Student: How does a binder grip a site where an exposed strand edge and nonpolar side chains lie among lysines and arginines? The target is methyltransferase type 11 from Desulfovibrionaceae, and the design is a 90-residue minibinder.

Target sequence: MKKRIRQCFSKAAASYSDAAAVQRDVAARCAALCPCGRYDNVLDIGSGVGFLHGELEQRIEFVKYISLDLVHPMLLEQRKVNKALLVTADGENLPLRDGTFDLLASSSAMQWYSDPQKSIPESFKVLKHGGKFSIAVFIKGTLGELADVSLKTGFGSVKELKDGAFYKDIFSNISGLSVDFVLEKHEVYFSSVKDFLRKHKMTGAVASSGSISWGKEKYLRFVEEYEKLYRGDAGIRATYEVLLAYGEKS

Starting binder: MSEAEKFAERLKEVLERNPGVKAEVSKRKDSAILRVFYNDEEFLLIIVDSTGVEINQTLPTGGTIIYDFDDWEKGFEDIVGYFDFMELPF

Computed backbone of the complex, before any changes:
Amino acid sequence: MKKRIRQCFSKAAASYSDAAAVQRDVAARCAALCPCGRYDNVLDIGSGVGFLHGELEQRIEFVKYISLDLVHPMLLEQRKVNKALLVTADGENLPLRDGTFDLLASSSAMQWYSDPQKSIPESFKVLKHGGKFSIAVFIKGTLGELADVSLKTGFGSVKELKDGAFYKDIFSNISGLSVDFVLEKHEVYFSSVKDFLRKHKMTGAVASSGSISWGKEKYLRFVEEYEKLYRGDAGIRATYEVLLAYGEKS
Amino acid sequence: MSEAEKFAERLKEVLERNPGVKAEVSKRKDSAILRVFYNDEEFLLIIVDSTGVEINQTLPTGGTIIYDFDDWEKGFEDIVGYFDFMELPF
Repeated sequence: MKKRIRQCFSKAAASYSDAAAVQRDVAARCAALCPCGRYDNVLDIGSGVGFLHGELEQRIEFVKYISLDLVHPMLLEQRKVNKALLVTADGENLPLRDGTFDLLASSSAMQWYSDPQKSIPESFKVLKHGGKFSIAVFIKGTLGELADVSLKTGFGSVKELKDGAFYKDIFSNISGLSVDFVLEKHEVYFSSVKDFLRKHKMTGAVASSGSISWGKEKYLRFVEEYEKLYRGDAGIRATYEVLLAYGEKS
Repeated sequence: MSEAEKFAERLKEVLERNPGVKAEVSKRKDSAILRVFYNDEEFLLIIVDSTGVEINQTLPTGGTIIYDFDDWEKGFEDIVGYFDFMELPF
């Protein structure tokens, strides 16, 4: 899975910023939950092209910002717009010392984790006592329209995500962590199914196992079914379900 | 000596202040490579060029740090400060 994630997002790195409107919106929500103020040392896990960095700059002051991502080309794109220390590493195995960060932030990344029950609590070891955090993760229900039509037509696929309760349980069991949660539904509208699929591919979020599309007929049925079921007055709907988790470590 | 080589030699001096740490600088045209060992085991590979620094951590947890800078002195101070965040053997 991680090799496939690296491959898909590496190919998408140059086009990601143009296609990732919902990821940008979610990053803004994640940043909004950080209290205004000064955070000397900030860690951004799964930073990608730097949306969260850009949003945080509008709300907080910081001295050092470390952007960590599994996908090196994403960080190279971020380097064009942000002044941050860029770390290519697996967010589930941080090469960082315990108790060094004042803010732990992550947006639209932890849904890709292989073992979140282990790795999420481990990440909080780098957060100082009194340090704050804000995390946004996509949860079950995300791209439910795509999943529904894919099942009916045999075209495409969507990664199966954990539900909000799964993540709430993880955060709530971290010793010394004070956490609050917000559940958000983000409905995004596209002019056509083709436009949606193109932009979805441009984000690299097709890293889930084997999207098999081998025929024009399956593709056309997919477009027809999606249009039939999910076109409204604002266009083709795609739904993203987000859990926001924020708080502090005692 | 290129700016990259000067940077790497300065960094070697700082790192070697730590007992058990040894570093080797290798010169290229406009870049330099610094290999860093703790008790004879390599744990960092540092590449310095005109755009900044790439630090490859090999142990215990792999990772790559890339830092762009416009000013060699500011960049040096930032990189030395970054060692406070790294999981280092010293």

Tutor: It has to satisfy backbone hydrogen bonds and cover nonpolar surface while accommodating those charges. All structures and outcomes here are computed, not measured, and real binding may differ. Each step is compared with the reference, the best design so far.

Student: Would F85N disrupt binding to the target?

Tutor: Yes, binding is predicted to weaken. Binder Phe85, in helix 2, sits against target Asn41, Lys64, Ile66, Thr100 and Phe101, and shares a backbone hydrogen bond with target Arg97. The asparagine variant cannot be placed reliably, so lost nonpolar packing is only an inference.

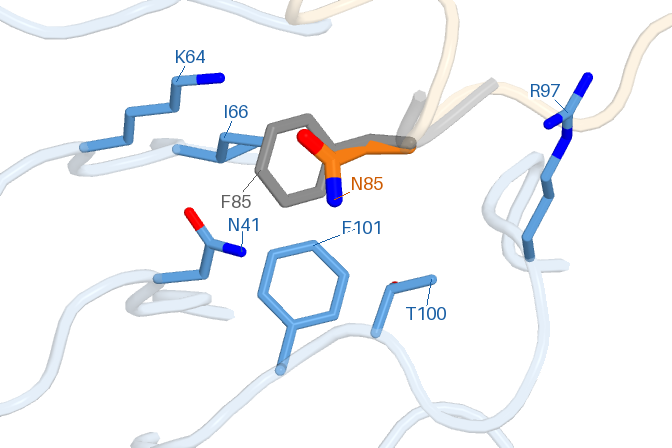
F85N beside target Asn41, Lys64, Ile66, Arg97, Thr100 and Phe101, with the old side chain gray, the new one orange and target residues blue. These views use one predicted model apiece and draw its polar contacts as dashes; a bond that most other predictions lack is treated as absent in the text.

Student: Would D68E be considered an affinity-maturing substitution?

Tutor: No, it erodes predicted affinity. Binder Asp68, on strand 5, forms a salt bridge with target Arg79. Glutamate keeps the charge but is one methylene longer, so reach may matter, although its modelled placement is too uncertain to tell.

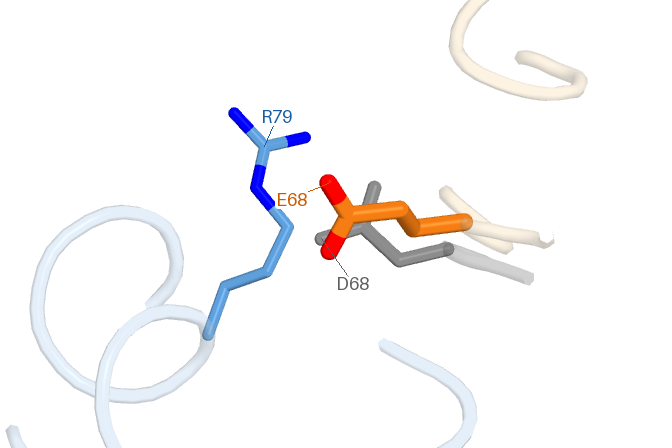
D68E with target Arg79.

Student: Is the F85H variant better, worse or a tie?

Tutor: Worse, by prediction, and no dependable binding geometry emerges. Histidine keeps a ring but is more polar than phenylalanine, which probably suits target Ile66 and Phe101 poorly.

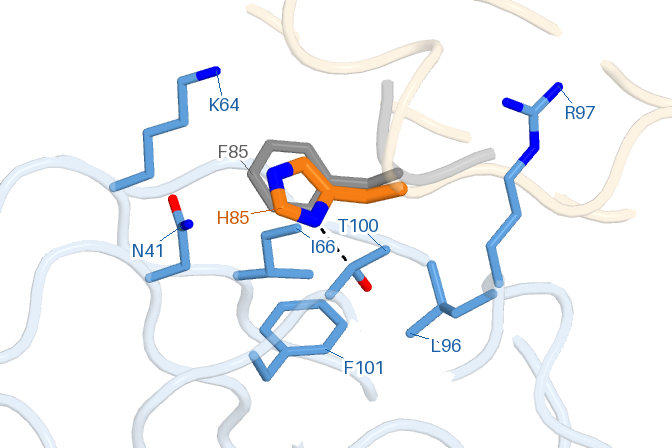
F85H among target residues including Ile66, Leu96 and Phe101.

Student: Can the I65F variant out-bind the reference?

Tutor: Yes, by a large predicted margin, and it becomes the reference. On binder strand 5, Ile65 touches only target Val87, whereas phenylalanine also reaches target Leu85 and Pro95. The broader ring seems to cover this nonpolar patch more fully. Binder Tyr82 also gains contact with target Lys64, and binder Glu87 with target Pro95 and Leu96.

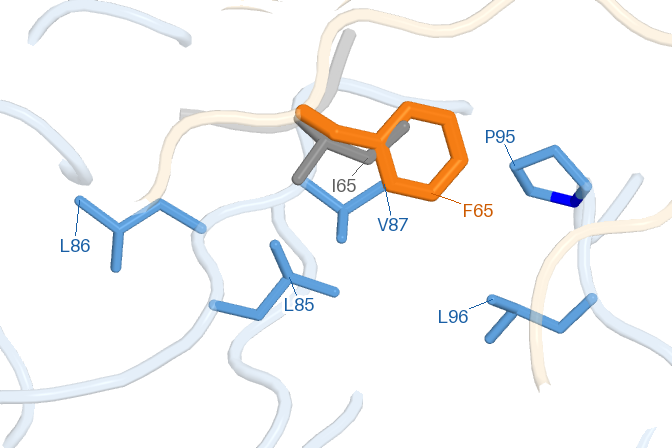
I65F with target Leu85, Leu86, Val87, Pro95 and Leu96.

Student: Does D70Q leave affinity intact?

Tutor: Yes, computed affinity is about the same. Neither aspartate nor glutamine at this binder loop position engages the target consistently, so the charge appears to matter little. The reference keeps Asp70.

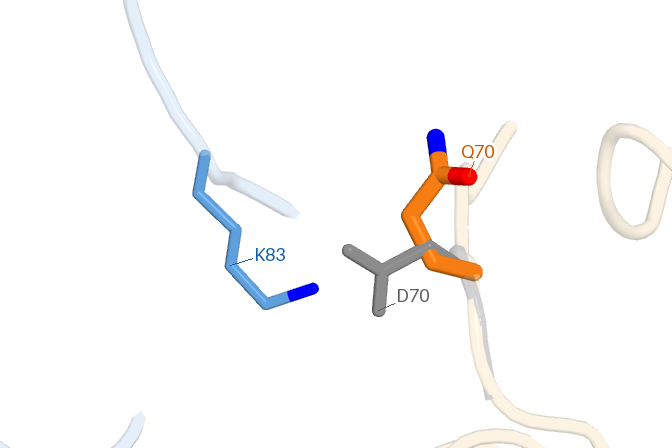
D70Q with target Lys83.

Student: What's the verdict on E87K?

Tutor: Favorable: modelled binding improves, and the substitution is carried forward. Both residues, in a binder loop, rest on target Pro95 and Leu96 and share a backbone hydrogen bond with that proline. Lysine adds a hydrogen bond to the backbone of target Leu94. Its amine can donate to a carbonyl, as a carboxylate cannot, which plausibly explains the gain.

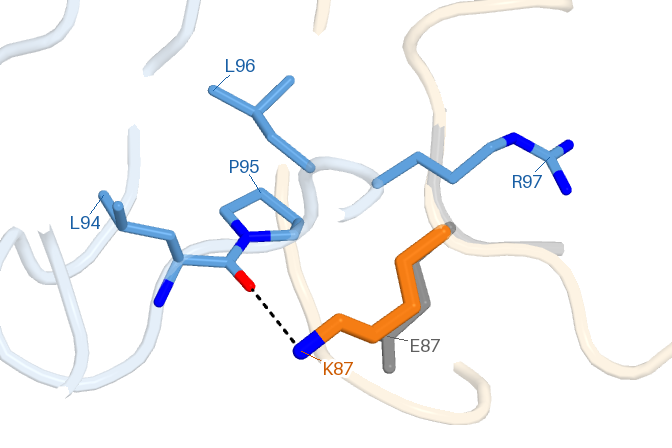
E87K with target Leu94, Pro95, Leu96 and Arg97.

Student: Would F83Y disrupt binding?

Tutor: Yes, weaker binding is expected, so Phe83 stays. This residue in binder helix 2 only grazes target Arg97, and tyrosine makes no lasting target contact. So small a difference in contacts doesn't explain the loss.

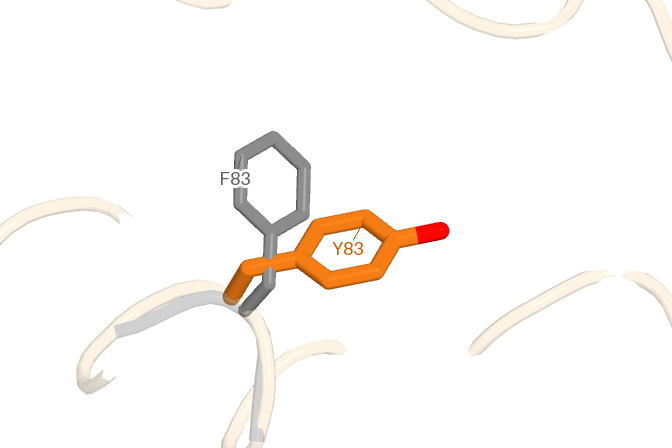
F83Y on the binder, with no target residue close enough to show.

Student: Would I66W mature the affinity?

Tutor: No, predicted affinity erodes. Binder Ile66, on strand 5, pairs its backbone with target Leu86. Tryptophan keeps that bond, leans on target His72 and Leu86, and hydrogen-bonds to target Thr88, while binder Phe65 picks up target Leu96. These gains don't account for the result, though the bulky indole may be costly to accommodate. The reference keeps isoleucine.

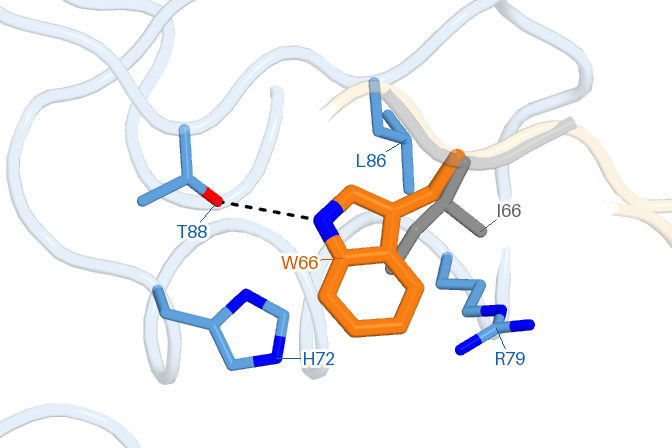
I66W with target His72, Arg79, Leu86 and Thr88.

Student: How would you tag Y82I: better, worse or tie?

Tutor: A predicted tie, so Tyr82 stays. From binder helix 2, tyrosine lies against target Lys64, Ile66 and Leu85, while isoleucine reaches only the leucine. Binder Tyr67, Asp68 and Phe85 also lose packing against target Ala84, Arg79 and Thr100, respectively, and binder Phe65 gains target Leu96. Apparently those losses are either cheap or offset.

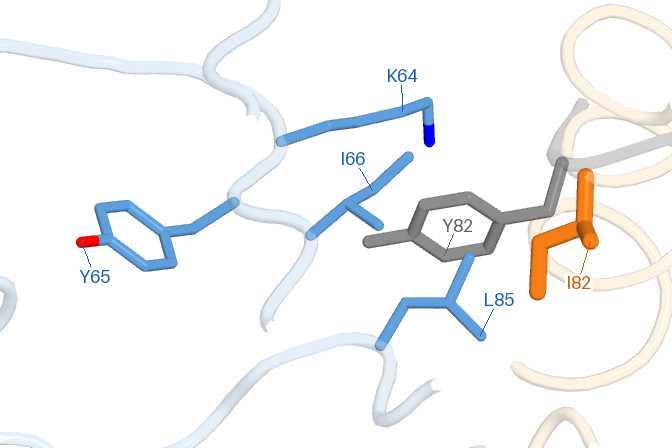
Y82I with target Lys64, Tyr65, Ile66 and Leu85.

Student: Can the F85L variant out-bind the reference?

Tutor: Yes, it is predicted to, and leucine joins the reference. It keeps phenylalanine's contacts with target Asn41, Lys64, Ile66, Thr100 and Phe101, and the backbone bond to target Arg97. Binder Tyr82 gains a hydrogen bond to the backbone of target Tyr65. Since asparagine and histidine both fare worse than phenylalanine, this spot seems to want nonpolar character without needing a ring. The smaller leucine may let the helix settle better.

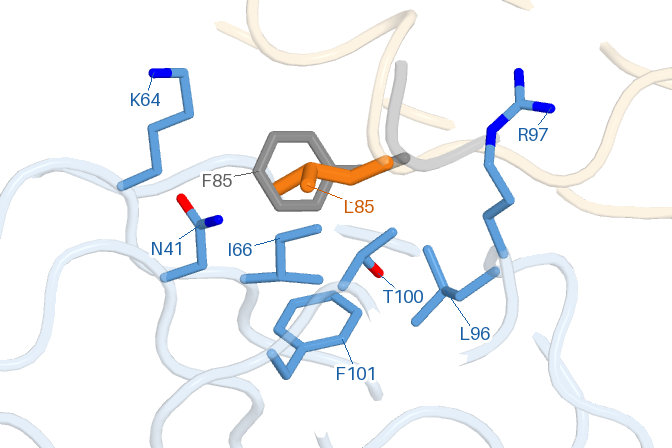
F85L among target residues including Lys64, Ile66, Thr100 and Phe101.

Student: Does D68W leave affinity intact?

Tutor: No, computed affinity drops, and Asp68 stays. Tryptophan keeps a backbone hydrogen bond to target Lys83 but replaces the salt bridge to target Arg79 with simple packing. Binder Thr61 also gains a hydrogen bond to target Asn93 and loses touch with target Pro95. Together with D68E, this suggests that both negative charge and short reach matter.

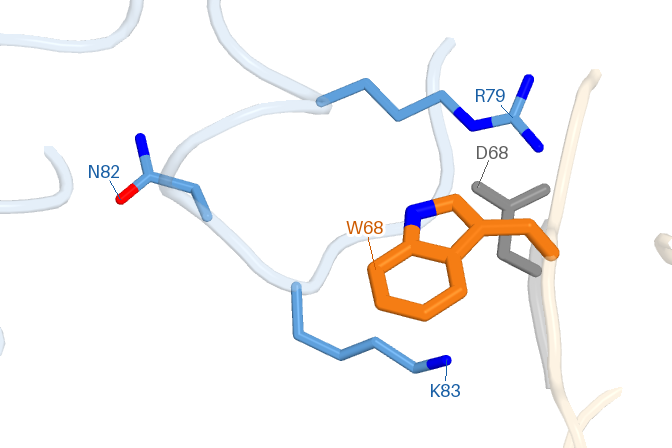
D68W with target Arg79, Asn82 and Lys83.

Student: What's the verdict on F69D?

Tutor: Unfavorable, with far weaker predicted binding, so Phe69 stays. This binder loop residue only brushes target Lys83, whereas aspartate forms a salt bridge with it. The contacts therefore don't explain the drop. Perhaps the ring supports the binder's own fold next to strand 5.

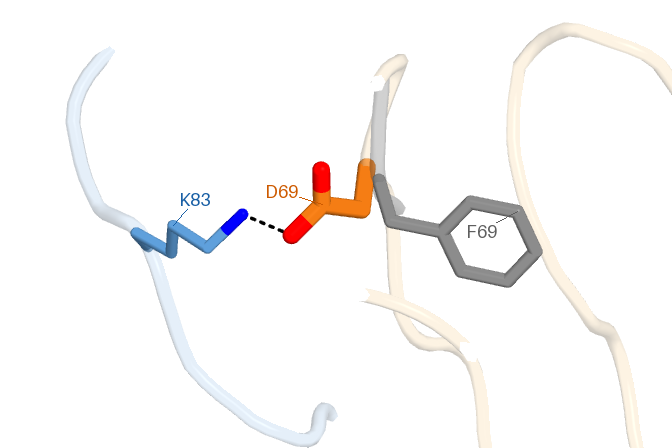
F69D with target Lys83.

Student: Would K87W disrupt binding?

Tutor: Yes, modelled binding suffers, and the binder keeps Lys87. Tryptophan preserves the backbone bond with target Pro95 and the packing against target Pro95 and Leu96, but loses the hydrogen bond to target Leu94. Glutamate lacks that bond too, which supports it as the source of lysine's advantage.

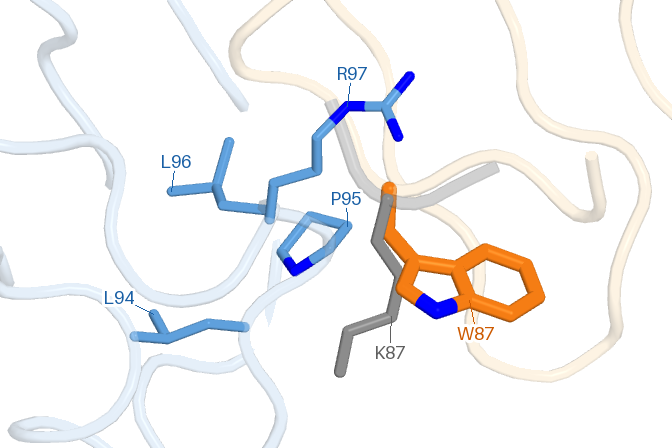
K87W with target Leu94, Pro95, Leu96 and Arg97.

Student: Would D84I count as affinity-maturing?

Tutor: No, predicted affinity stays flat, and it isn't carried forward. Binder Asp84, in helix 2, hydrogen-bonds to target Arg97 through its backbone, which isoleucine does as well. Binder Leu85 loses contact with target Lys64 at no evident cost.

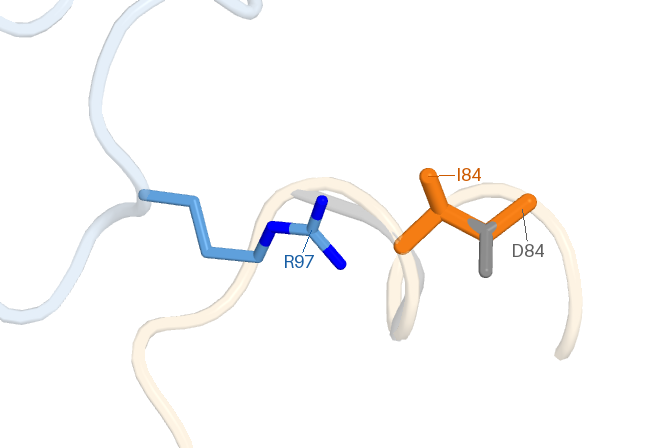
D84I with target Arg97.

Student: And D84K: better, worse or tie?

Tutor: A tie in the predictions, leaving the reference unchanged. The backbone bond to target Arg97 survives even a reversed charge, so the side chain here appears to contribute little.

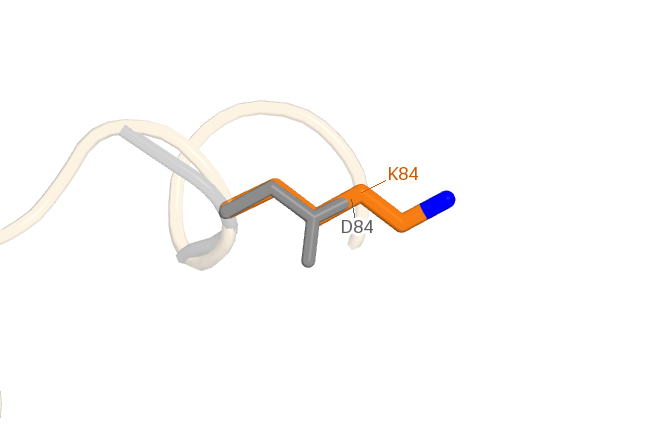
D84K on the binder, with no target residue near enough to draw.

Student: Can the M86E variant out-bind the reference?

Tutor: No, it is predicted to fall far short. Binder Met86, in the loop after helix 2, makes a backbone hydrogen bond to target Arg97. Glutamate holds no consistent target contact, and the binder docks differently. A charge in place of nonpolar methionine may unsettle the loop that presents this backbone.

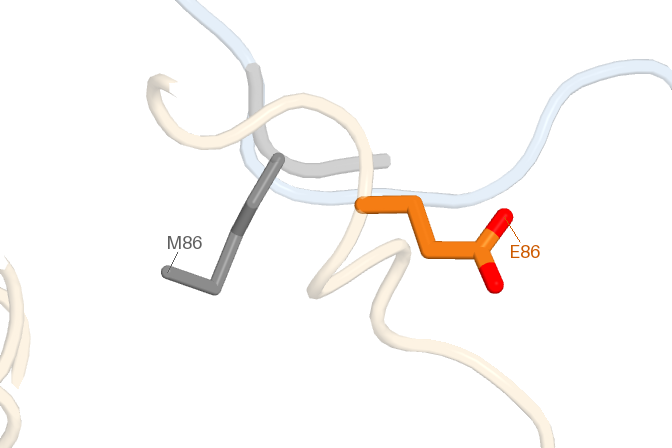
M86E, with the old binder laid onto the new pose and no target residue close enough to show.

Student: Which design ranks best overall?

Tutor: The I65F/F85L/E87K variant, which has a confidently modelled interface and is predicted to bind far better than the start.

Final binder: MSEAEKFAERLKEVLERNPGVKAEVSKRKDSAILRVFYNDEEFLLIIVDSTGVEINQTLPTGGTFIYDFDDWEKGFEDIVGYFDLMKLPF

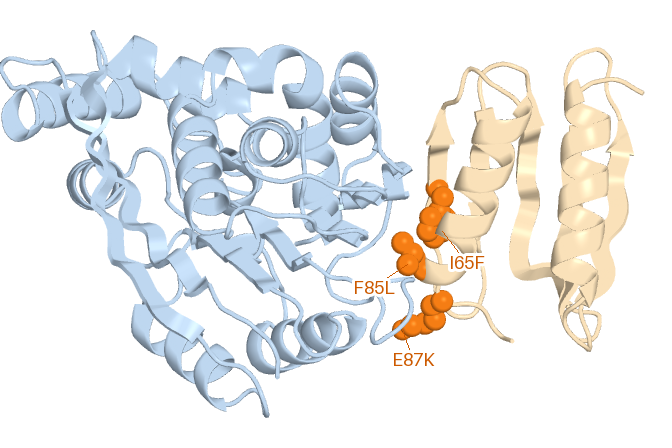
The whole final complex, with the target pale blue, the binder pale orange and the I65F/F85L/E87K side chains as orange spheres.

Student: So what does this target want from a binder?

Tutor: The predictions favor a strand that pairs with the target's own, through backbone bonds from binder Thr64 and Ile66 to target Thr88 and Leu86. On that strand they favor an aromatic ring at binder position 65, covering target Leu85, Val87 and Pro95, and a short acid at binder 68, facing target Arg79. Farther along, they favor a nonpolar residue at binder 85, with leucine the best of those tried, against target Ile66 and Phe101, and lysine at binder 87 to donate a hydrogen bond to the backbone of target Leu94.

Binder positions 70, 82 and 84 tolerate the substitutions tried. In the binder, the predictions disfavor polar residues at 85, glutamate at 68, tyrosine at 83 and tryptophan at 66, 68 or 87. They disfavor acids in place of Phe69 or Met86 most strongly, even though those side chains make little contact with the target.